# Side-chain replacements in a minibinder against ADP-ribosylation factor-like protein 1

The target was ADP-ribosylation factor-like protein 1 from Caenorhabditis elegans.

Target sequence: GGVMSYFRGLFGAREMRILILGLDGAGKTTILYRLQVGEVVTTIPTIGFNVEQVEYKNLKFQVWDLGGQTSIRPYWRCYYANTDAIIYVVDSADRDRVGISRQELATMLQEDELQGAVLAVLANKQDIAGCLTETEVYKALGLDALRNRTIQIFKTSASKGEGLDPAMDWLANQLQQKK

Starting binder sequence: DEYTKRVIKLLKKDIKFLKDLIKIFKKLLKEAEDDDDDDEDDEEFAKDEISYLKKMLKIAKKLLKKFKSGNGEEARINYIGYRFMVLLIRRAMQ

Here is the predicted structure of the unmutated complex.
């Protein structure tokens, strides 16, 4: 009856989809493996790209590399529907490609299906000496121009497991508010 | 270290929280089984939640042992993913 309906609203009524995106080599796979909770990472082969995935009951994490050929990008839309959050991962040590990372982010965020998604930006690889600071990554990605979207940036080193706690805490809070 | 001490304290709280929540869903399951109304959906929901919470409890206990023994780095089960899922559960209960 009514008590059980109430509990369904608390936890398992609705699938949550979180995309982990960024250029190749940014550290997305390492992050996915740190989010793994006893489940196996699976690979979904598609035309021109592979999706790495971990599922927990009503929660799904999906990962692929941005960039590459323009012809495969329409197939990415199969994975945009019902996205609750985007974890955008940037290699803070890769000064040469931060501009490309900005362009990919801006293009992706124009998709109608992603307008409702909260954005967590991970300035990753902060353990590397001489990397871009959190503030430099924020400016380089043009995050100050993104209006009408919930955004937060975090300093991380996925290889060392540093900085992920506060990022995931923030994300959990945002996802609860969207219920 | 200080991080390890904090994680141990949180894991102990999580274990109690998960045990208490399992007890609640076990009561709900028994009430659904005793009710002559059309409660098959409620029984399946309660069974699924109990199974999931028991899985999370097992993971929490394994993590606690590893952090107490100083072997927190040696784990197939990542604390970050565990923490995220429990935080979602806790905030849903508020």

Every structure and binding outcome described here came from computation rather than experiment.

## Step 1: Ile89Ala

As a result of Ile89Ala, predicted affinity rose above that of the starting design, the initial reference. In binder helix 3, Ile89 had rested against target Phe11. Alanine only grazed that ring, and binder Glu49 lost its contact with it too. A smaller side chain may have relieved crowding, although the contacts alone did not explain the gain. This variant became the reference.

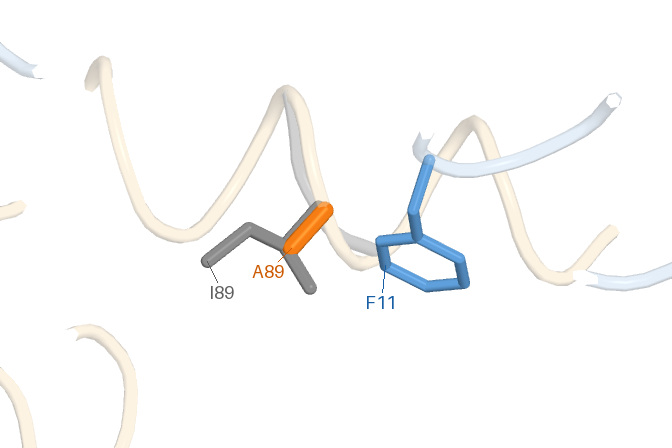
Ile89Ala beside target Phe11, with the old side chain in gray, the new one in orange and the target in blue. Dashes in these pictures mark polar contacts in a single prediction; the discussion ignores those that don't recur across predictions.

## Step 2: Lys55His

Carrying Lys55His, the modelled complex appeared less stable than the reference. In binder helix 2, Lys55 had formed a salt bridge with target Glu39, whereas histidine, shorter and mostly uncharged, leaned on target Tyr56. The binder shifted, gaining salt bridges to target Asp165 and Asp169 but losing other contacts, including the hydrogen bond from its Tyr3 to Asp165. Leaving Glu39 unpaired may have contributed to the decline. Lys55 was retained.

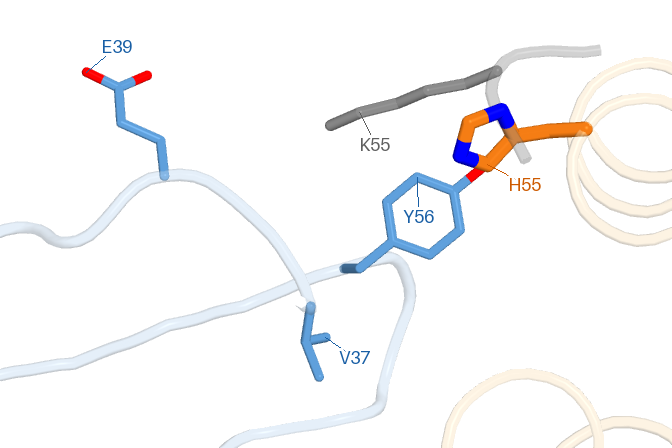
Lys55His with target Val37, Glu39 and Tyr56.

## Step 3: Asp41Glu

The Asp41Glu variant was predicted to associate with the target less readily than the reference. Either acid at this helix 2 position made a backbone hydrogen bond to target Arg8. New contacts appeared with target Gly1, Met4 and Glu162, while binder Ile59 came away from target Val37. These changes offered no clear explanation, and Asp41 stayed.

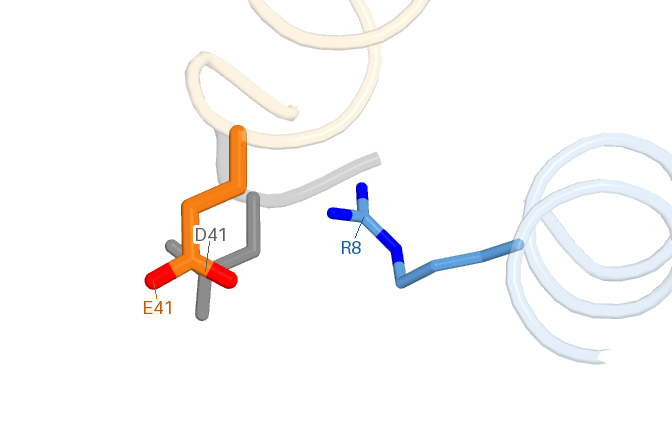
Asp41Glu with target Arg8.

## Step 4: Ile24Met and Leu87Phe

The mutant combining Ile24Met and Leu87Phe was expected to bind far less avidly than the reference. In binder helix 1, Ile24 had touched target Phe7, and in helix 3, Leu87 had lain against target Asp169 and Ala172. With both replaced, the binder could not be placed reliably. Flexible methionine or bulky phenylalanine might have disturbed the fit, but their effects could not be separated. Both were dropped.

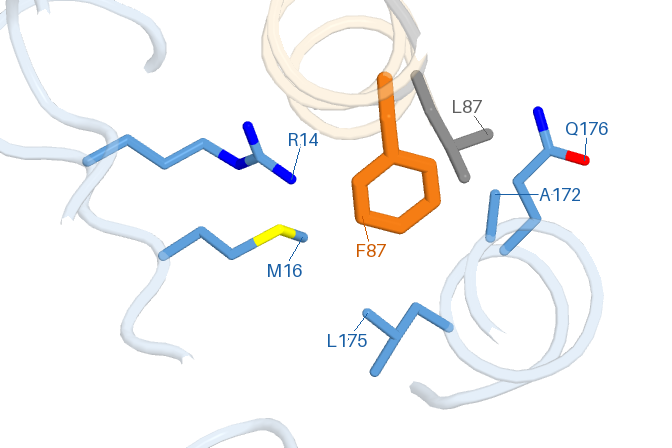
Leu87Phe, with the old binder laid onto the new pose, near target Arg14, Met16, Ala172, Leu175 and Gln176.

## Step 5: Met85Arg

With Met85Arg, computed affinity increased. In binder helix 3, Met85 had packed against target Tyr56 and Leu59. Arginine kept the Leu59 contact and reached target Val37, the backbone of Leu35 through a hydrogen bond, and Glu39 through a salt bridge that binder Lys55 gave up. Arginine offers a nonpolar stem as well as a charged tip, and closer engagement of the target loop around Val37 plausibly helped. The replacement joined the reference.

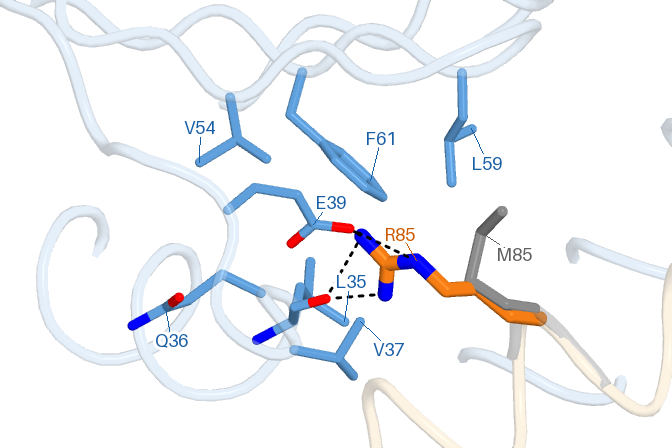
Met85Arg among target residues including Leu35, Val37, Glu39 and Leu59.

## Step 6: Ile77Lys and Arg91Lys

With Ile77Lys and Arg91Lys together, the predicted complex looked more stable than the reference. Both sat in binder helix 3. Ile77 had packed against target Arg34, which Lys77 hardly reached. Lys91 preserved arginine's hydrogen bond to target Asn173 and its contact with Gln176, adding packing against Asn173 and a backbone hydrogen bond to Gln176. Lysine may have fitted this polar patch better, but neither replacement was tested alone. Both were carried forward.

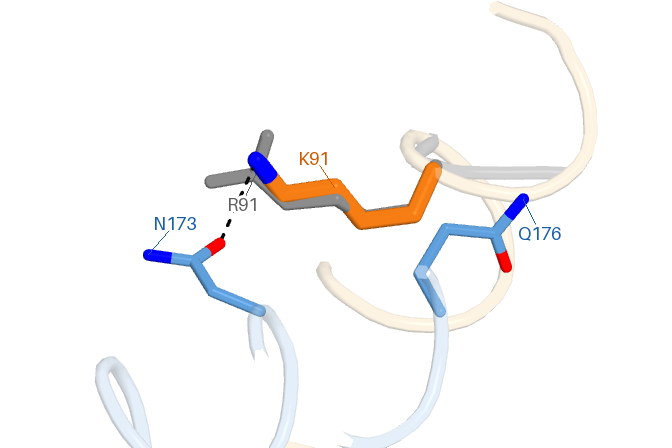
Arg91Lys with target Asn173 and Gln176.

## Step 7: Arg6Gln

The Arg6Gln variant was computed to associate about as readily as the reference. Neither side chain at this helix 1 position made lasting contact with the target, which probably explained why removing the charge mattered little. Elsewhere, binder Lys55 gained a hydrogen bond to target Tyr56, and binder Ala92 lost touch with target Phe11. The reference kept Arg6.

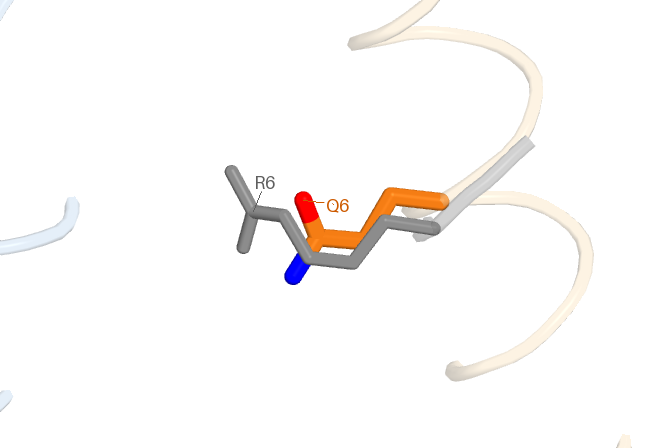
Arg6Gln, with no target residue close enough to be drawn.

## Step 8: Asp42Ile

The Asp42Ile mutant was predicted to bind far less avidly than the reference. In binder helix 2, Asp42 had formed a salt bridge with target Arg8 and rested against Met4. Isoleucine left the binder without a dependable position on the target. A hydrocarbon side chain cannot pair with arginine's charge, so losing that bridge was a likely cause. Asp42 was kept.

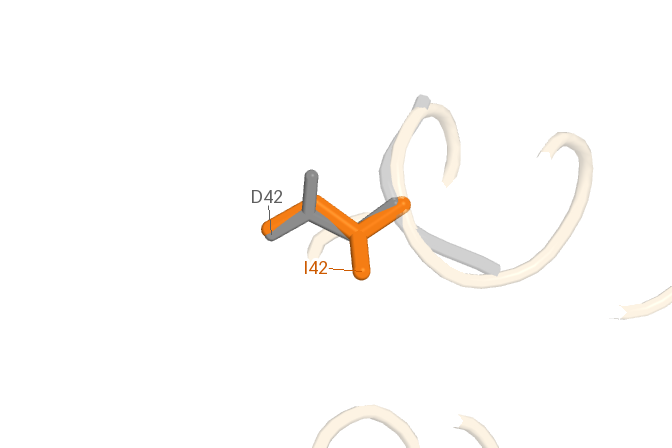
Asp42Ile, with the old binder laid onto the new pose and no target residue near enough to draw.

## Step 9: Arg85Ile

After Arg85Ile, predicted affinity held roughly steady. Isoleucine gave up arginine's contacts with target Leu35, Glu39 and Leu59, but still touched Val37 and also met Tyr56. Binder Lys55 resumed its salt bridge with Glu39, and binder Tyr82 reached Val37. Position 85 therefore seemed not to need a charge when Lys55 could supply one. What arginine and isoleucine shared, and methionine had lacked, was packing against Val37. Arg85 remained in the reference.

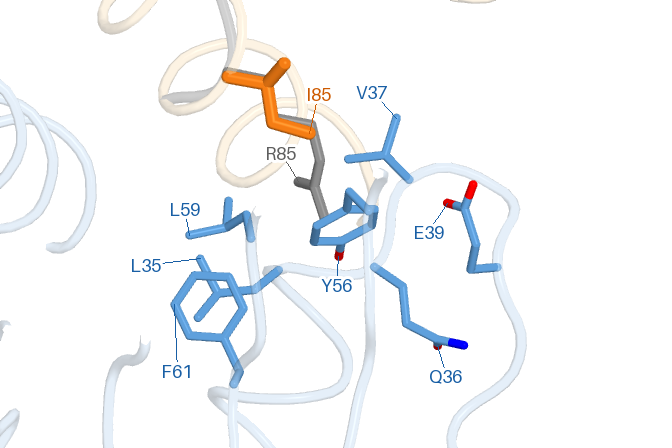
Arg85Ile among target residues including Leu35, Val37, Glu39 and Tyr56.

## Step 10: Ile80Lys

Carrying Ile80Lys, the modelled complex appeared far less stable than the reference. In binder helix 3, Ile80 had nestled against Leu164, Asp165 and Met168 on a target helix. With lysine, no trustworthy binding arrangement emerged. Despite the nearby aspartate, this patch was largely nonpolar, and burying a charge there was probably costly. The replacement was discarded.

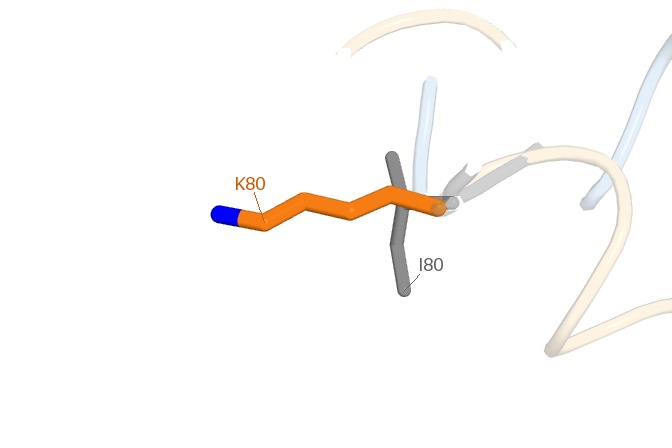
Ile80Lys, with the old binder superimposed on the new pose and no target residue within drawing range.

## Step 11: Lys13Asp and Lys55Phe

The variant with Lys13Asp and Lys55Phe was expected to associate about as readily as the reference. Position 13, in binder helix 1, had no persistent target contact with either charge. Phe55 kept lysine's contact with target Val37 and added Tyr56. Unlike in step 2, binder Arg85 was available to pair with target Glu39, which may have made Lys55 dispensable. Neither replacement was adopted.

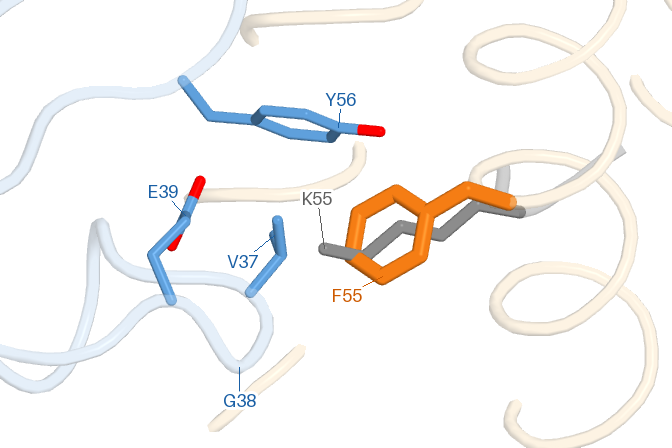
Lys55Phe with target Val37, Gly38, Glu39 and Tyr56.

## Step 12: Ile59Val

The Ile59Val mutant was predicted to bind much as the reference did. In binder helix 2, Ile59 had touched target Val37, which the shorter valine no longer reached consistently. Binder Lys91 also lost its backbone hydrogen bond to target Gln176, suggesting that neither contact was essential. Ile59 stayed.

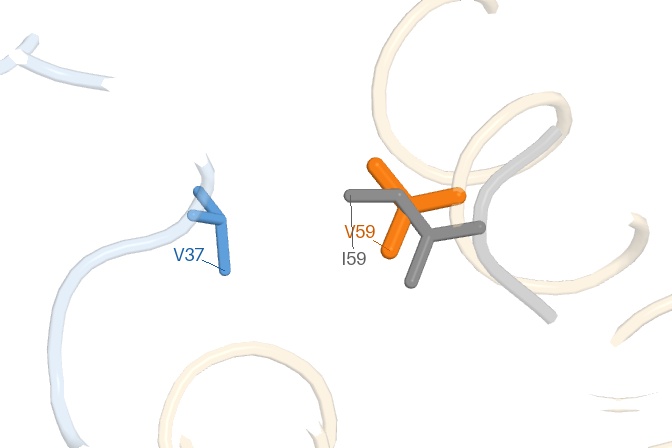
Ile59Val with target Val37.

## Step 13: Tyr79Lys

As a result of Tyr79Lys, computed affinity decreased. In binder helix 3, Tyr79 had only brushed target Asp165, whereas lysine formed a salt bridge with it. However, binder Tyr3 lost its hydrogen bond to Asp165, binder Ile80 withdrew from target Asp165 and Met168, and binder Lys77 approached the like charge of target Arg34. The new bridge apparently cost more in its surroundings than it returned. Tyr79 was retained.

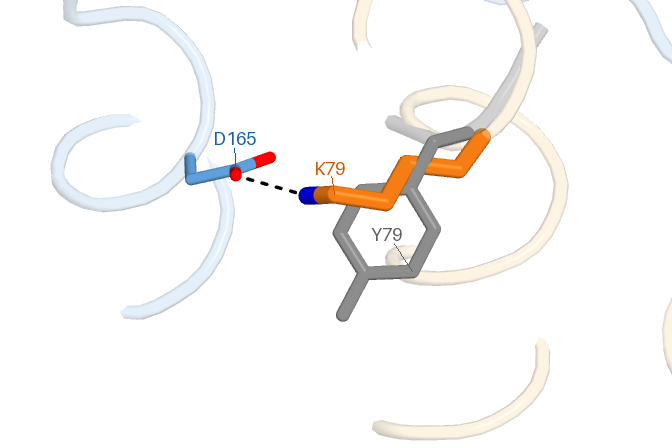
Tyr79Lys with target Asp165.

## Step 14: Phe45Met and Phe84Tyr

With Phe45Met and Phe84Tyr, the predicted complex looked far less stable than the reference. In binder helix 2, Phe45 had contacted target Met4, Phe7, Arg8 and Phe11. In helix 3, Phe84 had filled a pocket lined by target Ile18, Leu59, Phe61, Met168, Leu171 and Ala172. The variant's placement was uncertain. Losing a ring at 45, burying a hydroxyl at 84, or both could have been responsible. Neither replacement was kept.

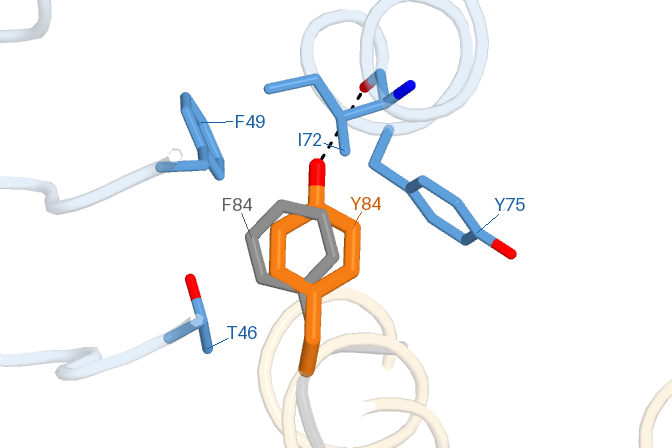
Phe84Tyr, with the old binder laid onto the new pose, near target Thr46, Phe49, Ile72 and Tyr75.

## The resulting design

The best design combined Ile77Lys, Met85Arg, Ile89Ala and Arg91Lys. It was predicted to bind far better than the starting design, and its interface was modelled with confidence.

Final binder sequence: DEYTKRVIKLLKKDIKFLKDLIKIFKKLLKEAEDDDDDDEDDEEFAKDEISYLKKMLKIAKKLLKKFKSGNGEEARKNYIGYRFRVLLARKAMQ

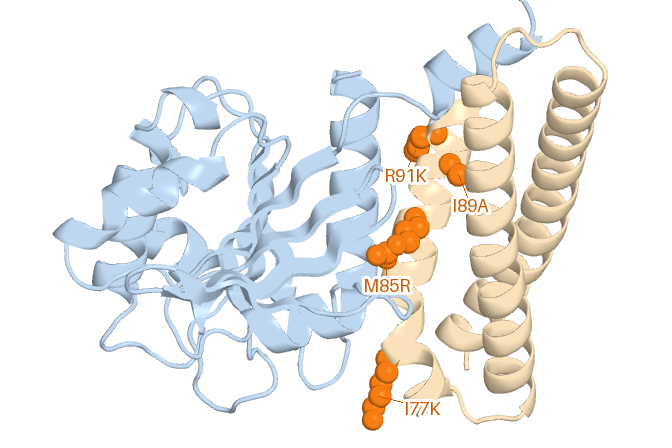
The whole final complex, with the target in pale blue, the binder in pale orange and the side chains that differ from the start as orange spheres.

## What the predictions favored

The predictions favored nonpolar side chains on the target's hydrophobic surfaces. Binder Ile24, Phe25, Leu28, Phe45 and Met93 gathered around the target helix bearing Phe7 and Phe11, where alanine suited binder position 89 better than isoleucine. Binder Phe84 occupied the pocket between the target's strands and its Met168 helix, flanked by binder Ile80, Leu87 and Leu88.

Around this core, the favored binder paired Asp42 with target Arg8, Tyr3 with target Asp165, and a positive side chain at 85 or 55 with target Glu39. Arginine or isoleucine at 85 served to reach target Val37, and lysines at 77 and 91 were favored when introduced together. Binder positions 6, 13 and 59 tolerated the replacements tried.

The predictions argued against lysine at 79 or 80, isoleucine at 42, glutamate at 41, and histidine at 55 when Glu39 had no other partner. They also disfavored Ile24Met with Leu87Phe, and Phe45Met with Phe84Tyr, each judged only as a pair. Overall, they favored preserving the hydrophobic core and adding polar contacts only where its packing stayed intact.